The target is the UPF0173 metal-dependent hydrolase NEQ378 from Nanoarchaeum equitans.

Target sequence: MKIKYMGHSAFIIEHKNRLIIDPYIETIPEVDYVLVTHAHNDHFGNTIEIAKKNNAKVISIYEIAEFVKQFNIESIGMNFGGTIDIGEKVSLVPAVHSSTLYYNGKAYPLGNPGGFVIKGNKTIYHAGDTMVFKDMELIGELFKIDVALLPIGGVFTMDIDQALKAIDLLKPKIVIPMHYNTWPIIKADPYEFKRKAEEKGVEAIVLNKDEEIDL

Starting nanobody, numbered sequentially: AVQLQASGGGFVQPGGSLRLSCAASGFTISEYIMGWFRQAPGKEREFVSAIEQVISRTYYADSVKGRFTISRDNSKNTVYLQMNSLRAEDTATYYCAALSAPFDIESSEYDYWGQGTQVTVSS

Computed backbone of the complex, before any changes:
């Protein structure tokens, strides 16, 4: 199972299928599915173009899945607590955030924000955008998380201190920071996060854009 | 110090064209949403166009769609507004601005503002 960092909160996960999550990128990689944690423009990103070019299905909360149908994009709408099997098991879990897309001069509230748990031969948790919240403990109990992808940029999401607390709740084997240094307002030192996570006994990997790891 | 320098304004007849430029210094425009706003005398400043930082997605006010085109050149740290089919109601001072996060792109809540450049469309 491979994880490739595409910048900000965008990841390509390759197992039986190629999945891209939160594709805030200019490129159009080859993928089978596009996963969207919530509707904000820096996560919904290039979903329309990527899905059309690849004939890829969009997997998201019901409202986002319905929104993309107007572009002749096939979608699978989910809600919290649901799991689908596409070769990998994909579960939608809560996040504490908001979910509005600004598109063509209009604001579209598109359901509630979430995260994904992707189970192949390893289990990956993508938190989306969130504060730390107590039910992360339940997510950790329900899923044996091998890799957690956690925002650390602050302001709109967990900062480093909150992400370290999320580690205590989720109990992942590996943590990868995301959603930092994309803009001046969300500056964070990923190596401070790495050092502090490793003091807790959790492996932390800082990926640069286009870097990948094999699990 | 962040500075935005708008230029390219002038006098033009209805149906004519102008190209505005906004040169940025003190920051990299590819890290910001870059926008154009305009203000006519006695009116509130209004949104005209914007281009996103990471994925060059563009936004236009309804009044300018199909006539105006926003673009940028990251190598010159400059954003442009190509204005075609100009009308008397396009007469305004045009301002460029930079926004640090892609939330309310069409609001006047941008973080940095340039000096304006005057566009006058004579009727």
């Amino acid at each position: 199972m491979k994880i490739k960092y595409m910048g900000h909160s965008a990841f390509i996960i390759e197992h039986k299928n190629r999945l891209i999550i939160d594709p805030y990128i200019e490129t159009i990689p080859e993928v089978d599915y596009v996963l969207v944690t919530h509707a904000h423009n820096d996560h919904f990103g290039n979903t329309i173009e990527i899905a059309k070019k690849n004939n890829a299905k969009v997997i998201s909360i019901y409202e986002i899945a319905e929104f993309v149908k107007q572009f002749n994009i096939e979608s699978i709408g989910m809600n919290f607590g649901g799991t689908i099997d596409i070769g990998e098991k994909v579960s939608l879990v809560p996040a504490v955030h908001s979910s509005t897309l600004y598109y063509n001069g209009k604001a579209y509230p598109l359901g509630n924000p979430g995260g994904f748990v992707i189970k192949g031969n390893k289990t990956i948790y993508h938190a989306g955008d969130t504060m730390v919240f107590k039910d992360m403990e339940l997510i950790g109990e329900l899923f044996k998380i091998d890799v957690a992808l956690l925002p650390i940029g602050g302001v709109f999401t967990m900062d480093i201190d909150q992400a370290l607390k999320a580690i205590d709740l989720l109990k992942p084997k590996i943590v990868i920071p995301m959603h930092y240094n994309t803009w001046p307002i969300i500056k964070a030192d990923p190596y401070e996060f790495k050092r502090k996570a490793e003091e807790k006994g959790v492996e932390a990997i800082v990926l640069n854009k286009d870097e990948e790891i094999d699990l | 110090a962040v500075q935005l320098q708008a230029s390219g304004g002038g006098f033009v007849q209805p149906g004519g064209s102008l190209r505005l430029s906004c040169a940025a210094s003190g920051f990299t425009i590819s890290e910001y949403i870059m926008g154009w706003f305009r203000q006519a005398p006695g009116k509130e400043r209004e949104f005209v166009s914007a281009i996103e930082q990471v994925i060059s997605r563009t936004y236009y006010a309804d009044s300018v769609k199909g006539r105006f085109t926003i673009s940028r050149d990251n190598s010159k740290n400059t954003v442009y507004l190509q204005m075609n089919s100009l009308r008397a109601e396009d007469t305004a001072t045009y301002y460029c601005a930079a926004l640090s996060a892609p939330f309310d792109i069409e609001s006047s809540e941008y973080d940095y503002w340039g000096q304006g450049t005057q566009v006058t469309v004579s009727s």

Every structure and binding outcome here comes from prediction, and none from measurement.

Q: Would the Y32D, I55R, S100Y variant be predicted to bind less well than the starting design?

A: Yes, less well. At the start, the binder's Y32 in CDR1 rests on target P184, its I55 in CDR2 lies against target Y24, I25, E26 and G45, and its S100 in CDR3 grazes target W183. Putting charges in place of two packing side chains may be costly, but the variant has no reliable pose and no substitution can be singled out. The start remains the working design.

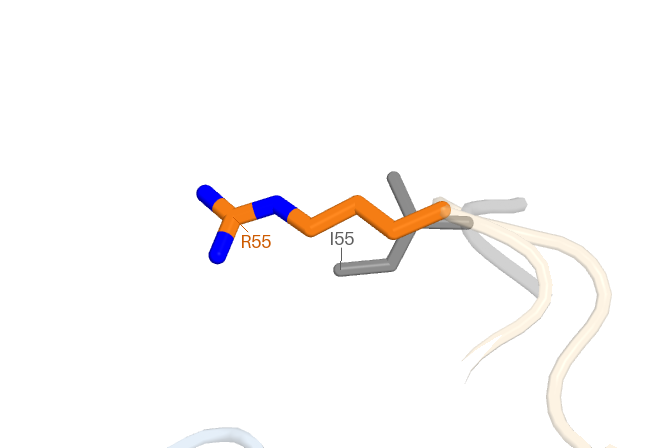
I55R, with the old binder laid onto the new pose, the old side chain gray and the new orange; target residues, blue in close-ups, are too distant to draw. In every panel, a dashed line is a polar contact in that particular model; the text follows the consensus of the predictions, so the two can differ.

Q: If the binder carried S100Y, F103L and E106D, would its predicted binding get stronger?

A: No, it would weaken instead. In the working design's CDR3, F103 meets target F156 and E106 meets target G105. The variant gives up an aromatic pairing, shortens an acidic side chain and adds bulk at position 100. Its placement is too uncertain to show which matters.

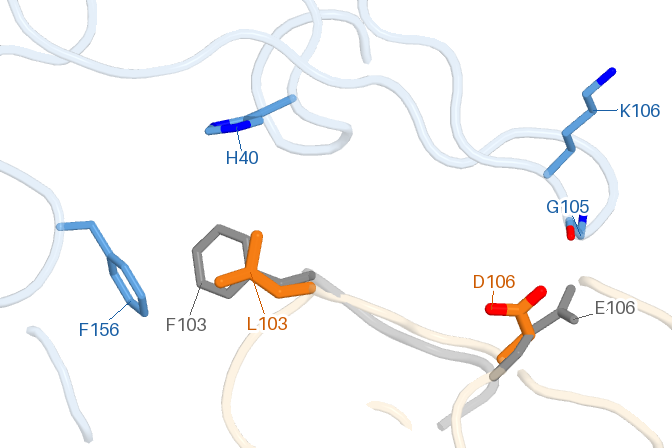
E106D and F103L, with target H40, G105, K106 and F156.

Q: Does Q53Y leave the predicted affinity intact?

A: Yes, it is about the same. The binder's Q53 in CDR2 lies against target W183. A tyrosine could in principle stack on that tryptophan, but no dependable pose emerges, and the substitution is not kept.

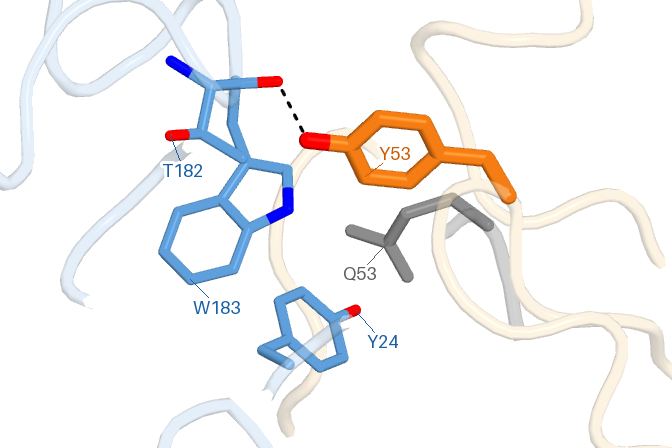
Q53Y, with target Y24, T182 and W183.

Q: Would the S100I, P102I, E106S variant be expected to bind less well than the working design?

A: Yes, less well. The binder's P102 sits against target D42 and W183. Replacing its ring while adding a branched side chain at position 100 may reshape CDR3, and the shorter S106 may not reach target G105. These remain guesses, since the new contacts are unresolved.

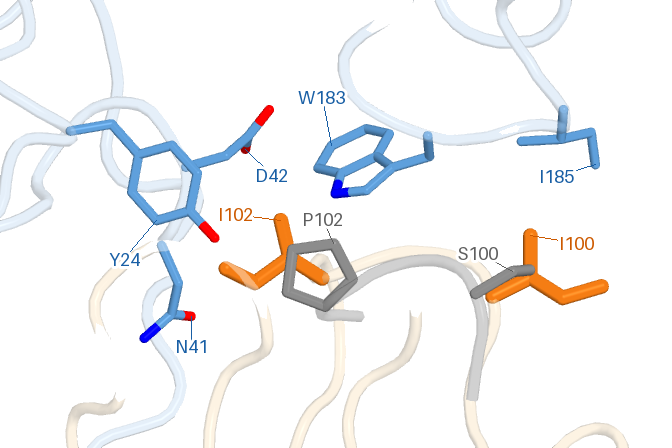
P102I and S100I, with target Y24, N41, D42, W183 and I185.

Q: If the binder carried Q53L, S100A and A101G, would its modelled binding get stronger?

A: Yes, it would. Where the binder's S100 only grazed target W183, A100 rests on target P184 and forms a backbone-to-backbone hydrogen bond with target I185. The other two sites loosen: L53 just brushes target T182 and W183, and G101 trades packing on target F156 and W183 for light contact with W183 and I185.

Elsewhere, binder E52 gains target Y24, framework K65 hydrogen-bonds to target N104, and binder P102 takes over target F156 from F103. Small residues plausibly let the CDR3 backbone approach the target, though the gain belongs to the three substitutions together. This becomes the working design.

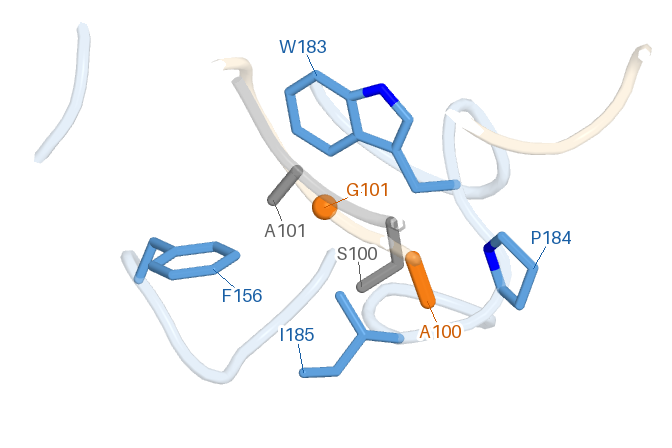
S100A and A101G, with target F156, W183, P184 and I185.

Q: Do R57H, G101F and P102L leave the predicted affinity intact?

A: No, it drops sharply. The binder's R57 in CDR2 hydrogen-bonds to target N46 and the G45 backbone, and forms a salt bridge with target E49. Histidine is shorter and mostly uncharged. Meanwhile, two bulkier residues enter CDR3 beside target F156 and W183. Crowding is plausible, but there is no trustworthy pose to confirm it.

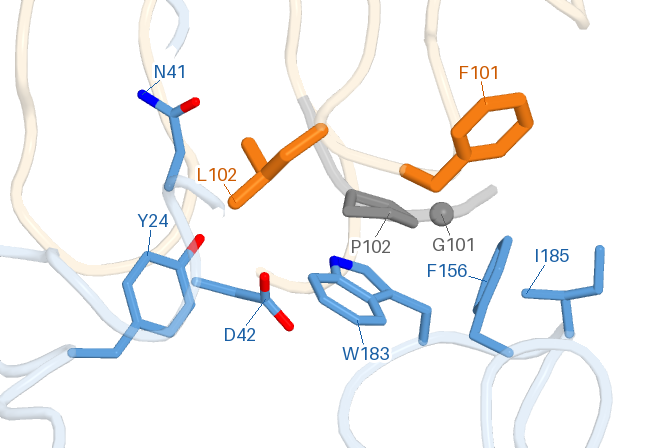
P102L and G101F, with target Y24, N41, D42, F156, W183 and I185.

Q: Would the L53A, V54I, P102G variant be predicted to bind less well?

A: No, about as well. The binder's A53 gains a backbone hydrogen bond to target Y24, but I54 only skims Y24, where valine packed, and G102 only skims target F156 and W183. Binder Y59 and F103 pick up target N41, while binder S56 and R57 lose hydrogen bonds to target E26 and G45. Gains and losses seem to cancel, and the working design stands.

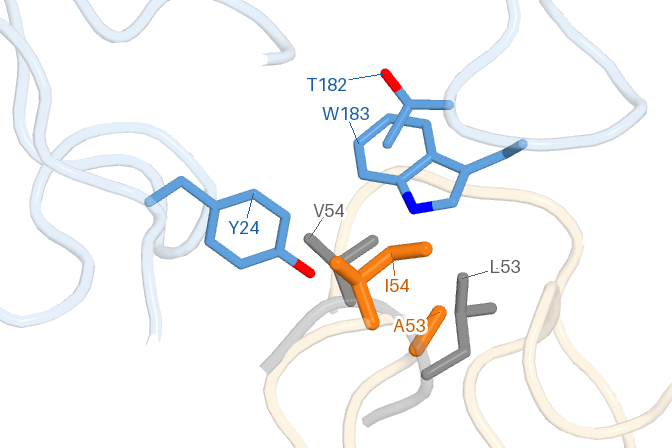
V54I and L53A, with target Y24, T182 and W183.

Q: If the binder carried R57K, would its computed binding get stronger?

A: No, it would stay about the same. Lysine keeps the charge, but arginine's links to target G45, N46 and E49 shrink to a faint touch on G45. New backbone hydrogen bonds, from binder Y60 to target G105 and from binder G101 to target W183, may compensate. Arginine stays, though its network appears replaceable.

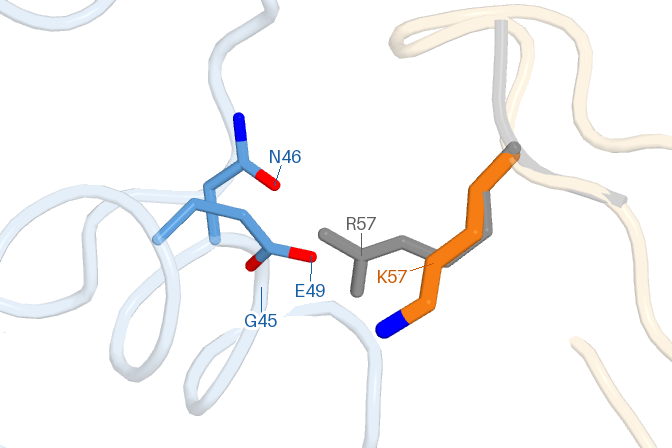
R57K, with target G45, N46 and E49.

Q: Does A100Y leave the expected affinity intact?

A: No, it falls steeply. The binder's A100 lies against target P184, with its backbone bonded to target I185. Such a close approach probably leaves no room for an aromatic ring, although the variant cannot be placed with confidence.

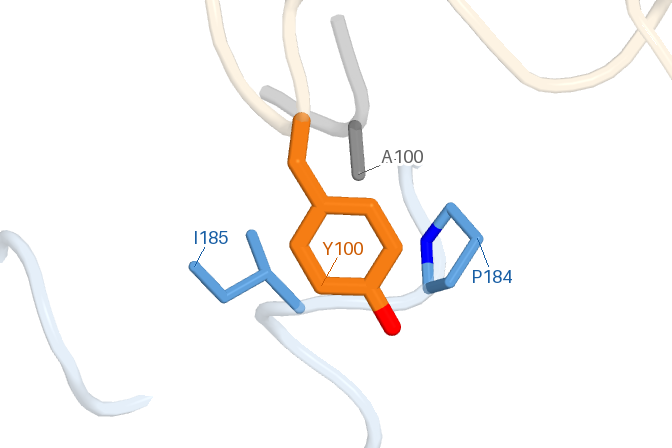
A100Y, with target P184 and I185.

Q: Would V54I alone be predicted to bind less well than the working design?

A: No, about as well. The larger CDR2 side chain keeps target Y24 and also reaches T182 and W183, and other binder residues gain target Y102 and N104. However, the binder loses S56's hydrogen bond to target E26, R57's salt bridge to target E49 and A100's packing against target P184. The trade looks even, and valine stays.

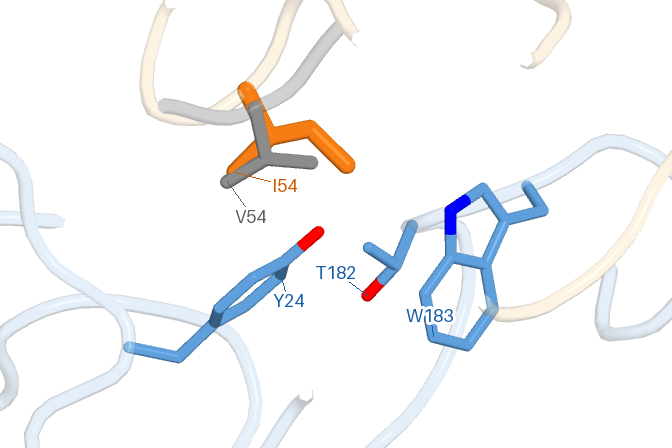
V54I, with target Y24, T182 and W183.

Q: If the binder carried G101A, would its predicted binding get stronger?

A: No, it would weaken. The binder's G101 makes only slight contact with target W183 and I185, yet restoring the original alanine leaves the pose uncertain. Alanine did pack in the starting design, so glycine's advantage may lie in the space or backbone freedom that the present loop arrangement needs.

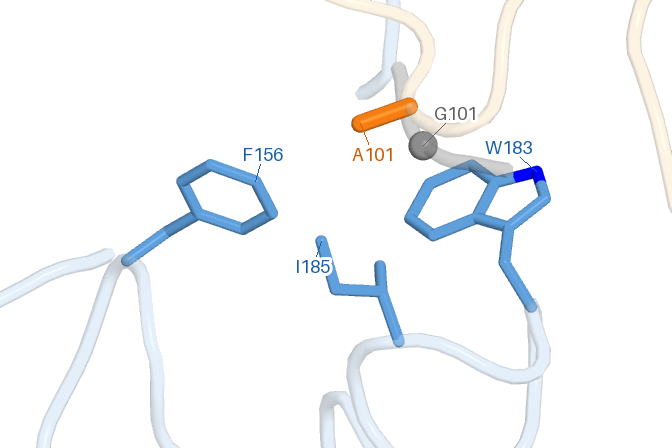
G101A, with target F156, W183 and I185.

Q: Does I29F leave the modelled affinity unchanged?

A: No, it actually increases. Neither residue at this CDR1 position touches the target consistently, so direct contact cannot explain the result. Nearby, binder E31 gains a salt bridge with target K187, suggesting that the larger ring helps position the loop. I29F joins the working design.

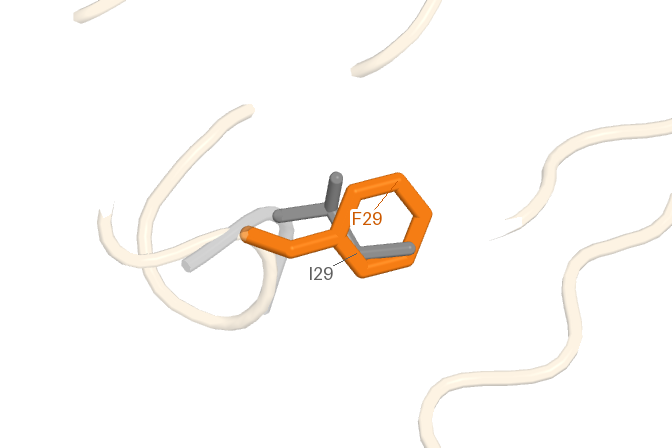
I29F, with no target residue close enough to draw.

Q: Would the F103Q variant be expected to bind less well?

A: Yes, less well. The binder's F103 now lies against target Y102, whereas glutamine merely brushes target F156 and I185. The pose shifts: binder R57 and R72 find target N41 and E26, but binder E31, E52 and R57 lose their links to target K187, Y24 and G45, respectively. The aromatic pairing may help hold the nanobody's orientation.

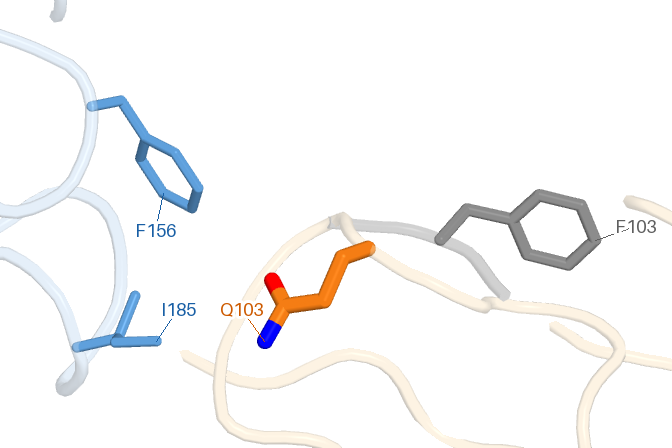
F103Q, with the old binder laid onto the new pose, beside target F156 and I185.

Q: If the binder carried I55P, would its computed binding get stronger?

A: Yes, it would. The binder's I55 touches target Y24, I25 and E26, while proline keeps only E26, and binder V54 also loses target Y24. The contacts therefore do not explain the gain. Proline restricts the backbone and may steady CDR2 in a suitable shape. The working design takes on I55P.

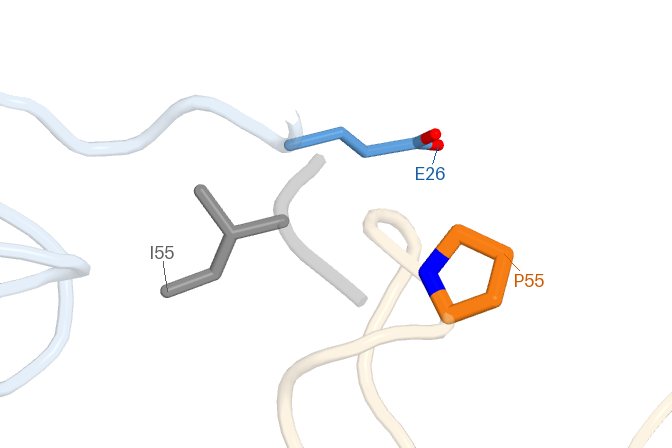
I55P, with the old binder laid onto the new pose, beside target E26.

Q: Does A100I leave the predicted affinity intact?

A: No, it drops a long way. The binder's A100 still holds target P184 and the I185 backbone, while the isoleucine variant finds no convincing pose. Isoleucine is nonpolar like alanine, so this result, alongside that of tyrosine, points to bulk as the likely problem.

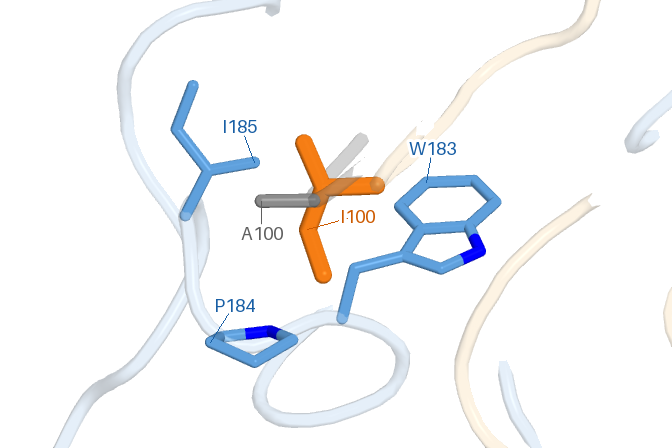
A100I, with target W183, P184 and I185.

Q: Would the P102S variant be predicted to bind less well than the working design?

A: Yes, less well. The binder's P102 lies against both target F156 and W183, and serine keeps only W183. Binder P55 and K65 also lose packing against target E26 and N104, although binder R57 gains contacts with target I25 and N46. Proline's nonpolar ring probably suits this aromatic patch better than a hydroxyl does, though glycine was tolerated alongside two other substitutions.

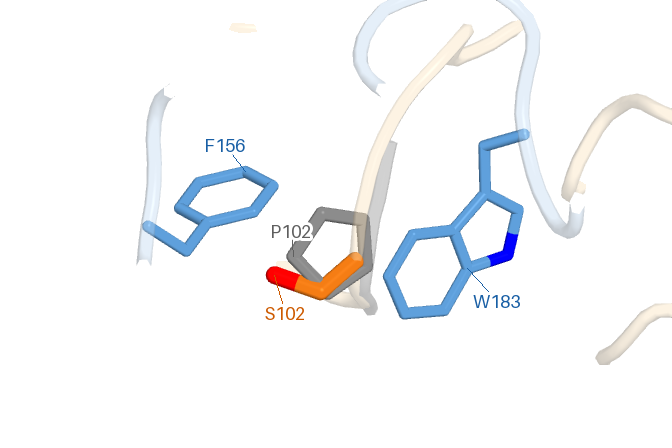
P102S, with target F156 and W183.

The best design overall carries I29F, Q53L, I55P, S100A and A101G. It is predicted to bind far better than the start, with moderate confidence in its modelled interface.

Final sequence: AVQLQASGGGFVQPGGSLRLSCAASGFTFSEYIMGWFRQAPGKEREFVSAIELVPSRTYYADSVKGRFTISRDNSKNTVYLQMNSLRAEDTATYYCAALAGPFDIESSEYDYWGQGTQVTVSS

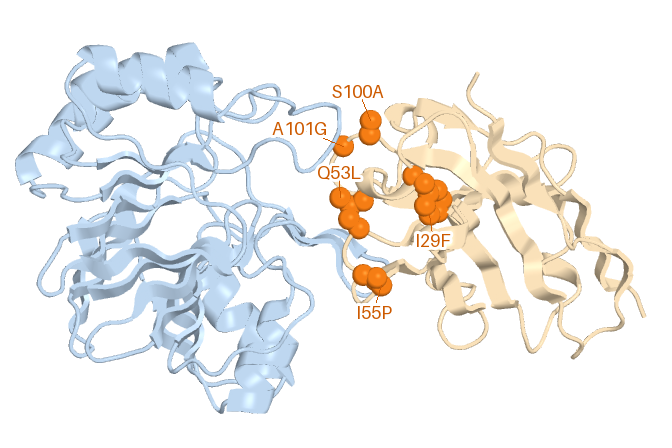
The whole final complex, with the target pale blue, the binder pale orange and the side chains that differ from the start as orange spheres.

The predictions favor a compact CDR3 against target F156, W183, P184 and I185. In the binder, that means alanine at 100 for packing and a backbone hydrogen bond, glycine at 101, and proline at 102 against the two aromatic rings. They also favor phenylalanine at 103, which joins binder Y59 and I105 around target Y102.

In CDR2, the favored design sets E52 against target Y24, L53 against target W183 and P55 against target E26. Its R57 reaches target G45 and E49, though lysine does about as well, and positions 53 and 54 also show some latitude. In CDR1, Y32 rests on target P184 and E31 pairs with target K187. Binder F29 and P55 appear to help through loop shape.

The predictions argue most strongly against bulk at binder position 100, and also against enlarging G101 or putting polar side chains such as serine at 102 or glutamine at 103.